# Fitting a nanobody to a nuclear transport factor 2 family protein

A surface that mixes hydrophobic and charged side chains poses a double problem for a binder. Nonpolar groups must fit closely enough to exclude water, while polar groups that lose their water need new partners. The site considered here, on a nuclear transport factor 2 family protein from Pedobacter, was such a surface, with phenylalanines and a methionine lying near arginines and lysines.

Target sequence: MKRNLFVLLLLVVGSRALAQNTAPGGEEKAVKSAINQLFQGMLQADSALAAGAFDRGVVLQTIKTGSGNNMVQTDQLNSFLSFVARGKKGRFEERIVFTHVHIDGPLASVWTDYQFFNSGIFSHCGVNSFQLVKKEGGWKIVHLIDTRRKEPCKPQP

Starting nanobody: QVQLVESGGGSVQAGGSLRLSCAASGRDTFLFAMAWFRQAPGKERENVAVILSFGGIEYYAESVKGRFTISRDNAKNTVYLQMNSLKPEDTAVYYCAAVKEDPDELNDPSSVDYWGQGTQVTVSS

Predicted complex (target, then binder):
């Protein structure tokens, strides 16, 4: 009788995997679509499209790596959107690969590899870490932090 | 309505280092691109390095690649130029420049929106 209790504990531990498997496929697509909307806004120099991906209170950060010291730069949303609006169509292209997407009700956490291109010329690569919240208007990015480097870059599909 | 103030210039011997800073102040201080230019006596002003507010480093002059590093702190509206392995040929007045709309305006100094007053860098042999 007590030997069957150990099998039941393994099923409970497996519930984390079941929670991931029960995340709706539509919700994962919607989360990815919100992130892709940001990068389409950048590519098209469409600040309204890019702005639609963000919560108004979003925290935007970049890790500035240096010789032995990593610093966090925090940027203003309106400054970023002004940068997007003053670009030219096709100038700023970020190519991403979704490596992790985790959803718990109204919360999503997303990890992407990226390469950034300026007028078709490779500029830098790194990782984006996103936190999103599902709001009335859809999934909105509430925090984005990235790393930036020339190498190593993760392979693009 | 934006003022650019350079600092960090001075005299060093060849092989030395200097770090220039340029702080932007005023109202509506969004600057699409910031840059360093330099002008040696008897020469035209030349672009040394360009950095975008979010797109990263746009340009280095061939004569400074590997020795100079441009960086930017958007929270402080400040651009930096770390100058290492300095040579007598680097002797010039160094100017901070900024544009609000289009980094291609940096290709024509008369199209630049804001200039700093300049800081002297002198490298002795």
């Amino acid at each position: 009788m007590k030997r069957n209790l150990f099998v039941l504990l393994l099923l409970v531990v497996g519930s984390r995997a079941l929670a991931q498997n029960t995340a709706p496929g539509g919700e994962e697509k919607a989360v990815k679509s919100a992130i892709n909307q940001l990068f389409q806004g950048m590519l098209q120099a469409d600040s309204a499209l890019a702005a639609g991906a963000f919560d108004r209170g979003v925290v935007l950060q970049t890790i500035k790596t240096g010789s032995g010291n990593n610093m966090v730069q925090t940027d203003q949303l309106n400054s970023f959107l002004s940068f997007v609006a003053r670009g030219k169509k096709g100038r700023f292209e970020e190519r991403i690969v979704f490596t992790h997407v985790h959803i718990d009700g109204p919360l999503a956490s997303v990890w992407t590899d990226y390469q950034f291109f300026n007028s078709g010329i490779f500029s830098h690569c790194g990782v984006n870490s996103f936190q999103l919240v599902k709001k009335e208007g859809g999934w909105k990015i509430v925090h984005l932090i990235d790393t930036r480097r020339k190498e190593p870059c993760k392979p693009q599909p | 309505q934006v003022q650019l103030v350079e600092s960090g210039g001075g005299s060093v011997q060849a092989g030395g280092s200097l770090r220039l800073s340029c702080a932007a102040s005023g109202r509506d201080t969004f600057l699409f691109a910031m840059a360093w230019f330099r002008q040696a006596p008897g020469k035209e002003r030349e672009n040394v390095a360009v950095i975008l507010s979010f797109g990263g480093i746009e340009y280095y002059a061939e004569s400074v690649k590997g020795r100079f590093t441009i960086s930017r702190d958007n929270a402080k509206n400040t651009v930096y130029l770390q100058m290492n392995s300095l040579k007598p040929e680097d002797t010039a007045v160094y100017y901070c420049a900024a544009v609000k709309e289009d980094p291609d305006e940096l290709n024509d100094p008369s199209s630049v929106d804001y200039w700093g007053q300049g800081t002297q860098v002198t490298v002795s042999s």

Residues are numbered sequentially along each chain, not by an antibody convention, and CDR1, CDR2 and CDR3 are the nanobody's binding loops. All structures and effects on binding were computed, so they are plausible estimates rather than measurements. The starting design had no reliably predicted position on the target. Each variant was made from the best design so far and compared with it.

## Variant 1: F54N

Replacing Phe54 in CDR2 with asparagine was predicted to be damaging. The edit exchanged an aromatic ring for a small polar amide, but neither design could be placed with confidence, so contacts could not explain the loss. Phe54 stayed.

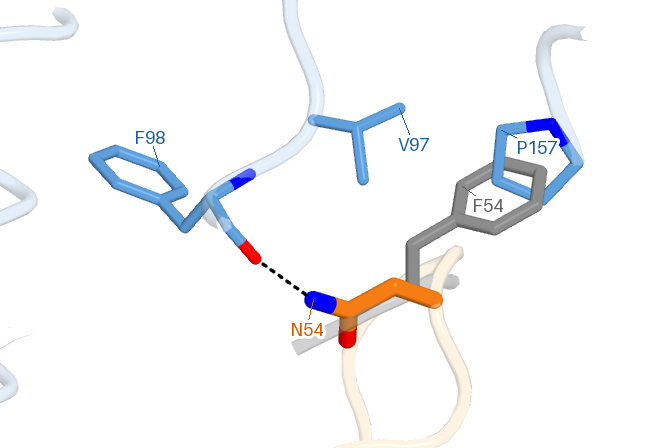
F54N near target Val97, Phe98 and Pro157, with the old binder laid onto the new pose, the old side chain gray, the new one orange and target residues blue. The close-ups each come from a single predicted structure, whose polar contacts are dashed; a bond that most other predictions lack is treated as absent in the text.

## Variant 2: G55L

Leucine in place of Gly55 in CDR2 brought a predicted gain, and the variant became the best design so far. The binder now took a defined position, with Leu55 nestled against target Met42, Phe83, Phe92 and Phe116 and its backbone hydrogen-bonded to target His124. Glycine had no side chain to offer this hydrophobic cluster, so leucine probably supplied a missing anchor.

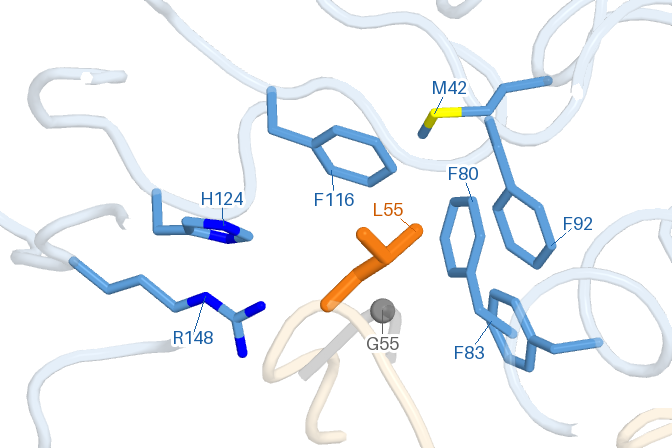
G55L with target Met42, Phe80, Phe83, Phe92, Phe116 and His124.

## Variant 3: T29S

Changing Thr29 in CDR1 to serine was predicted to be harmless. Neither residue made lasting contact with the target, which may be why losing a methyl group mattered little. The edit was not kept.

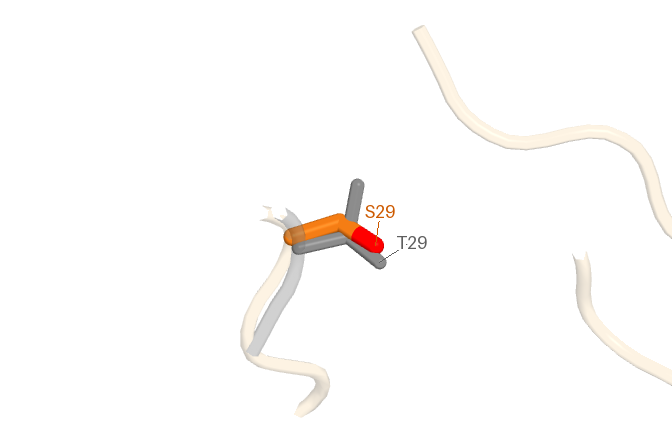
T29S, with no target residue close enough to be drawn.

## Variant 4: L52W

Tryptophan in place of Leu52 in CDR2 was predicted to be tolerated. It preserved leucine's contacts with target Phe83 and Phe92 and also reached Arg91 and Asn118, but binder Ile57 lost touch with target Phe92. These changes may have cancelled out, and the best design so far kept Leu52.

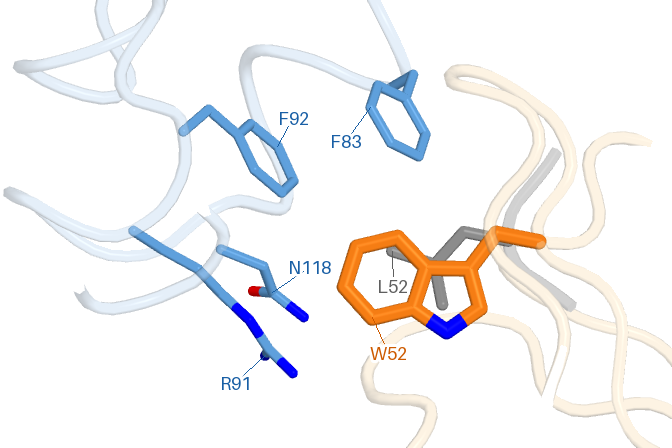
L52W with target Phe83, Arg91, Phe92 and Asn118.

## Variant 5: L55P

Substituting proline for Leu55 in CDR2 caused a large predicted loss and was rejected. The binder no longer had a dependable placement. Proline restricts the backbone, lacks an amide hydrogen and reaches less far than leucine, so it could have compromised both the fit against the hydrophobic cluster and the hydrogen bond to target His124.

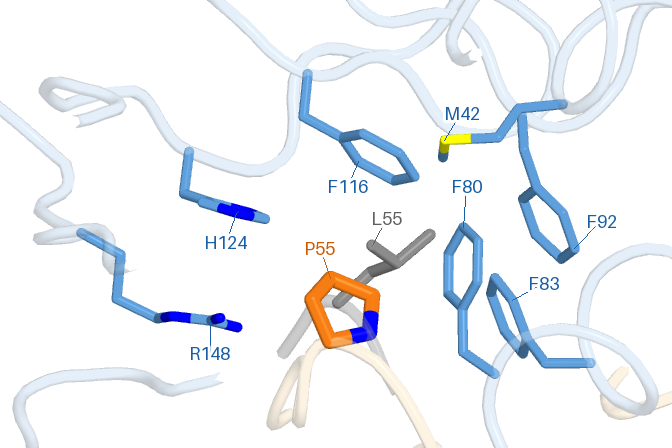
L55P with target Met42, Phe80, Phe83, Phe92, Phe116 and His124.

## Variant 6: I57F

With phenylalanine replacing Ile57 in CDR2, the variant was inferior by the score. Isoleucine had rested against target Phe92, Phe116 and Asn118, whereas the ring met Asn118 and Ser123. Binder Tyr59 also lost its hydrogen bond to target Asn118, although binder Pro103 gained contact with target Arg91. Trading aromatic neighbors for a more polar setting probably suited the hydrophobic side chain poorly. Ile57 was retained.

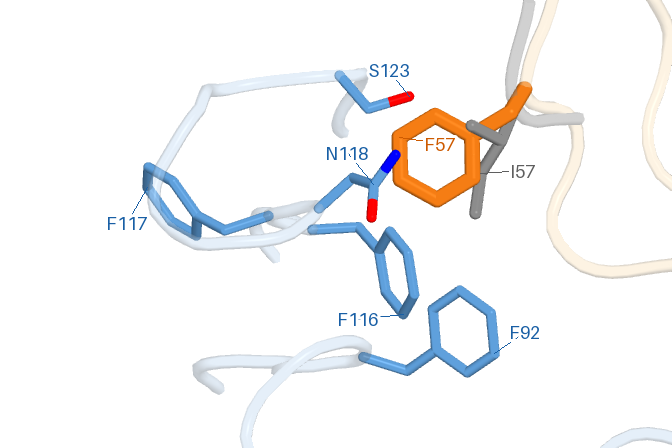
I57F with target Phe92, Phe116, Phe117, Asn118 and Ser123.

## Variant 7: F32L

The predicted effect of changing Phe32 in CDR1 to leucine was negative. The ring had spanned target Phe83, Arg86, Gly87 and Phe92, while leucine reached only Phe83. A new contact between binder Pro103 and target Arg91 apparently could not make up for the reduced coverage, and Phe32 stayed.

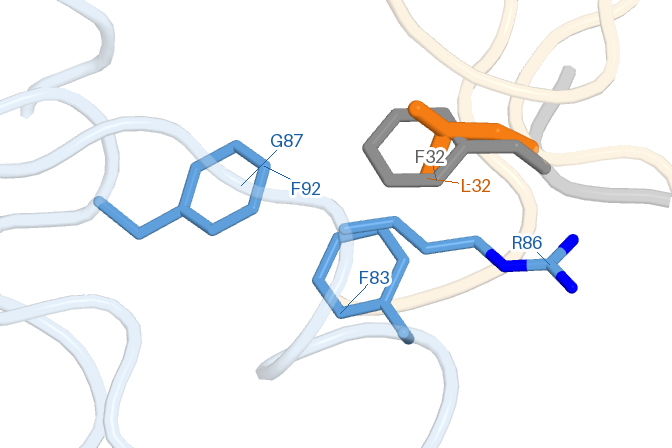
F32L with target Phe83, Arg86, Gly87 and Phe92.

## Variant 8: F30L

Leucine in place of Phe30 in CDR1 was predicted to be harmful and was set aside. Phenylalanine had lain along a target helix at Ser82, Phe83 and Arg86. Leu30 made only a hydrogen bond from its backbone to Arg86, and binder Lys100 lost its own backbone bond to that residue. Binder Pro103 again met target Arg91, but the ring's broad face on the helix was probably worth more.

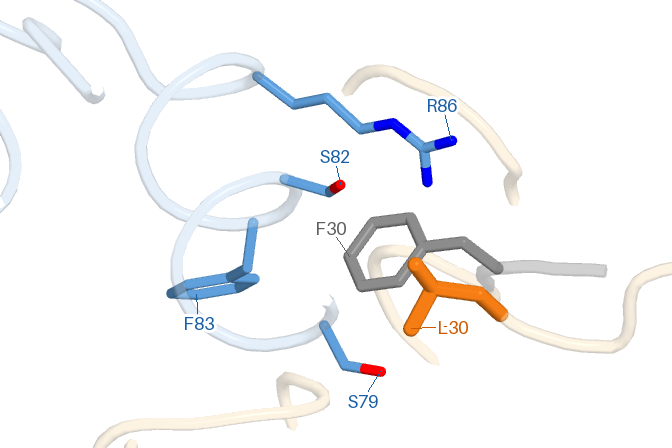
F30L with target Ser79, Ser82, Phe83 and Arg86.

## Variant 9: L52I

Exchanging Leu52 in CDR2 for isoleucine was predicted to be severely damaging, so the edit was dropped. Leucine had touched target Phe83 and Phe92, but its isomer left the binder's position uncertain. Isoleucine branches closer to the backbone and may have crowded the loop, though no reliable structure was available to show this.

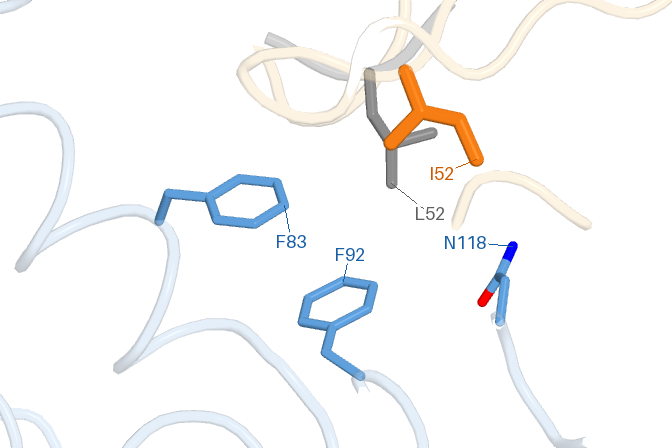
L52I with target Phe83, Phe92 and Asn118.

## Variant 10: F32Q

Glutamine in place of Phe32 in CDR1 made the design far inferior by the score, and it was discarded. No convincing arrangement of the complex remained. Leucine here had at least kept contact with target Phe83, and a polar amide was presumably an even poorer partner for the rings of Phe83 and Phe92.

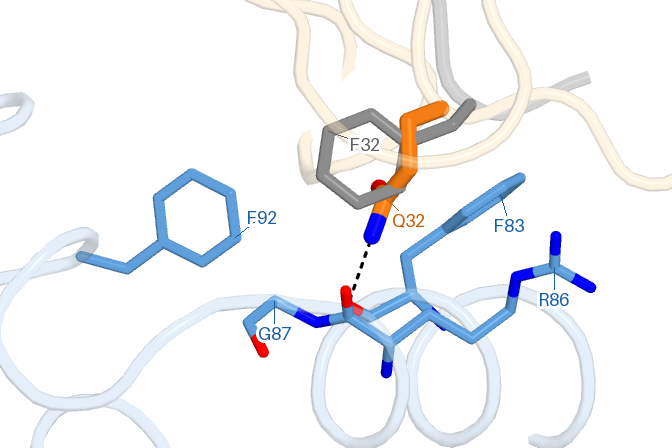
F32Q with target Phe83, Arg86, Gly87 and Phe92.

## Variant 11: Y59S

Shortening Tyr59 in CDR2 to serine had a roughly neutral predicted effect. Tyrosine's hydrogen bond to target Asn118 disappeared, and serine found no steady partner on the target. That bond seemed dispensable, perhaps because water could replace it. The best design so far was unchanged.

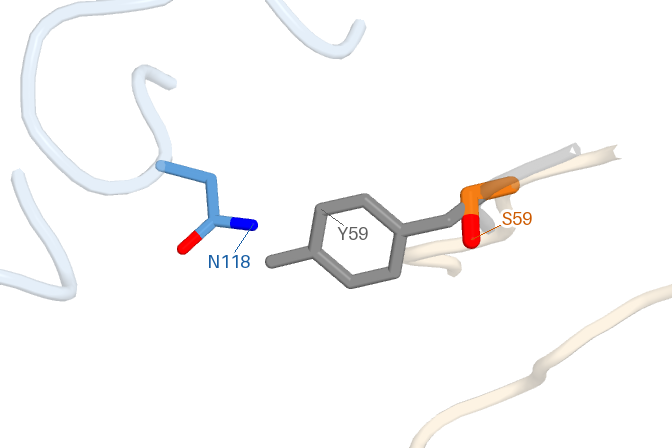
Y59S with target Asn118.

## Variant 12: E105I

Replacing Glu105 in CDR3 with isoleucine was predicted to be advantageous, and the edit was carried forward. Neither side chain engaged the target consistently, but nearby contacts changed. Binder Glu101, Asp102 and Asp104 lost their salt bridges to target Arg86, Lys88 and Arg91, respectively. Asp102 instead formed a backbone-to-backbone hydrogen bond with target Arg86, settled against Gly87 and hydrogen-bonded to the backbone of Lys88. The benefit was therefore probably indirect, arising from a better seating of CDR3.

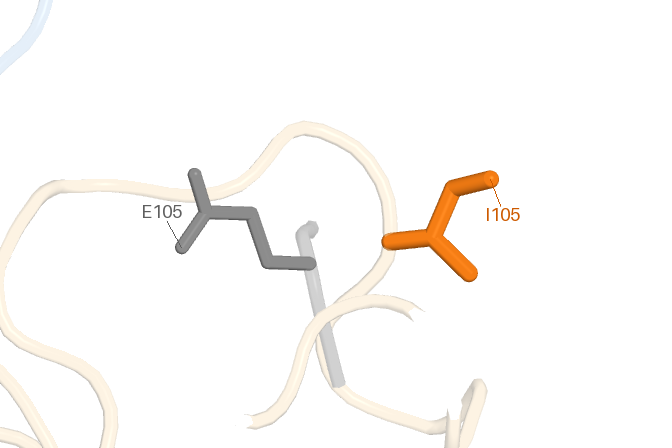
E105I with the old binder laid onto the new pose and no target residue close enough to be drawn.

## Variant 13: F32L+L55F+G56Y

Combining F32L in CDR1 with L55F and G56Y in CDR2 produced a large predicted loss, and none was kept. The binder could no longer be placed reliably. Its Phe32 and Leu55 had both covered target Phe83 and Phe92, while Gly56 had just grazed target His124 and Arg148. F32L had already been unfavorable alone, and the new rings may have overcrowded CDR2, but their separate effects were unknown.

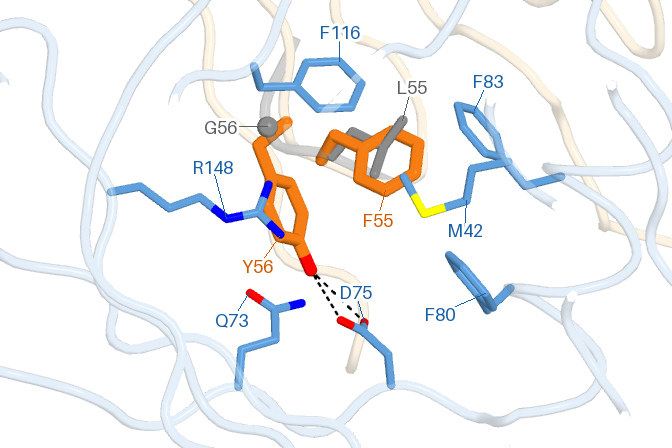
L55F and G56Y with target Met42, Gln73, Asp75, Phe80, Phe83, Phe116 and Arg148.

## Variant 14: T29S+L52W+N107T

The variant joining T29S in CDR1, L52W in CDR2 and N107T in CDR3 was superior by the score and became the best design so far. Trp52 touched target Phe83 and Phe92 as leucine had, and binder positions 29 and 107 had no persistent target contact before or after. Binder Glu101 gained contact with target Arg86, while binder Tyr59 lost its hydrogen bond to target Asn118. These shifts did not clearly explain the gain. T29S and L52W had each been neutral in an earlier design and N107T was never tried alone, so no single edit could take the credit.

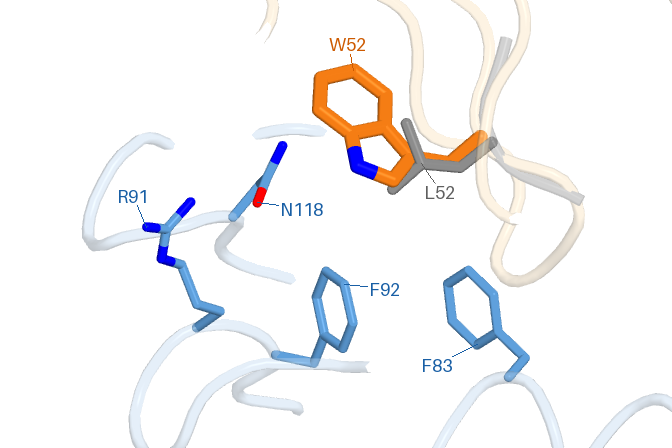
L52W with target Phe83, Arg91, Phe92 and Asn118.

## Variant 15: F30Y+F32Q+I57M

Together, F30Y and F32Q in CDR1 and I57M in CDR2 were predicted to be very harmful and were rejected. Each original residue had touched at least one target phenylalanine, and without them no trustworthy pose emerged. F32Q alone had caused a similar collapse and may have sufficed here, leaving the other edits unjudged.

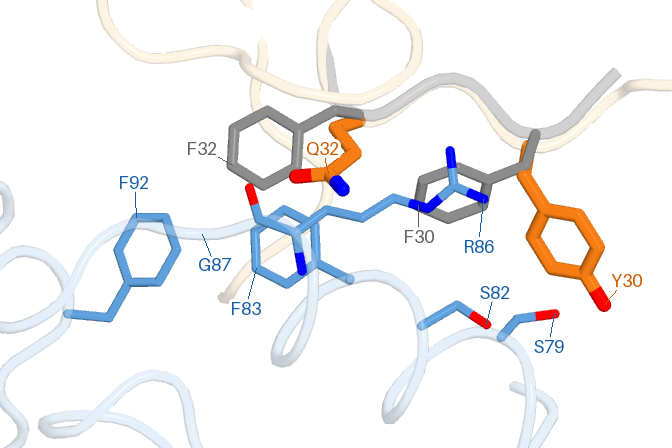
F32Q and F30Y with target Ser79, Ser82, Phe83, Arg86, Gly87 and Phe92, the variant laid onto the earlier design's pose.

## Variant 16: W52S

Reducing Trp52 in CDR2 to serine had a strongly negative predicted effect, so tryptophan stayed. Serine still touched target Phe83 but no longer reached Phe92. Binder Phe32 also parted from target Gly87, and binder Asp102 and Pro103 lost their backbone hydrogen bonds to target Arg86 and Arg91. Bulk at position 52 thus appeared to support the neighboring loops as well.

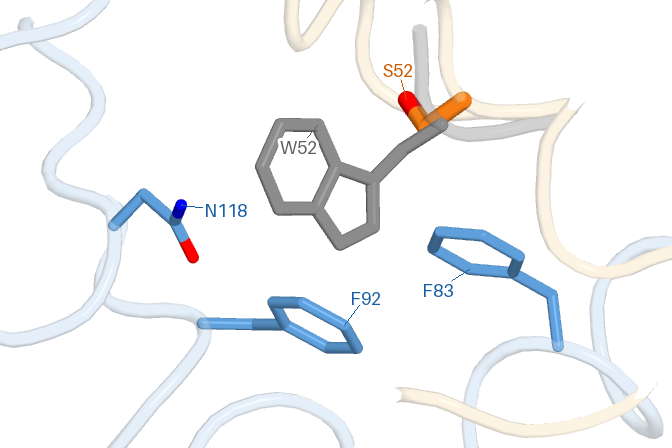
W52S with target Phe83, Phe92 and Asn118.

## What the target favored

The overall best design was variant 14, which carried T29S+L52W+G55L+E105I+N107T and was far superior to the start by the score, with a confidently predicted interface.

Final nanobody: QVQLVESGGGSVQAGGSLRLSCAASGRDSFLFAMAWFRQAPGKERENVAVIWSFLGIEYYAESVKGRFTISRDNAKNTVYLQMNSLKPEDTAVYYCAAVKEDPDILTDPSSVDYWGQGTQVTVSS

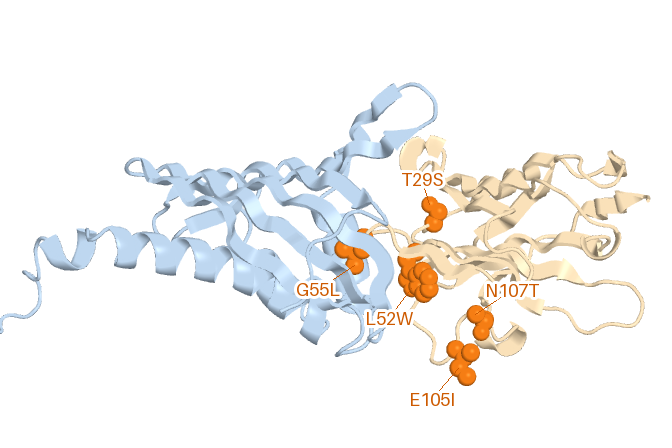
The whole final complex, with the target pale blue, the binder pale orange and side chains that differ from the start as orange spheres.

The predictions favored a closely fitted hydrophobic surface around target Phe83 and Phe92. In CDR1, this meant aromatic rings at positions 30 and 32. In CDR2, it meant leucine at 55, isoleucine at 57 and tryptophan or leucine at 52, together with Phe54, which lay against target Asp75, Ser79, Phe80 and Phe83.

CDR3 supplied the polar complement. Binder Lys100 and Asp102 made backbone hydrogen bonds to target Arg86, as Pro103 did to target Arg91, while the acidic Asp102 and Asp104 formed salt bridges with target Arg91 and Lys88, respectively. Isoleucine was preferred to glutamate at nearby binder position 105, whereas serine at 29 or 59 made little difference alone.

The predictions argued against glycine or proline at binder position 55, isoleucine or serine at 52, phenylalanine at 57, leucine at 30 or 32, and polar amides at 32 or 54. At these positions they favored hydrophobic side chains of a particular shape, since even an isomer could carry a large predicted cost.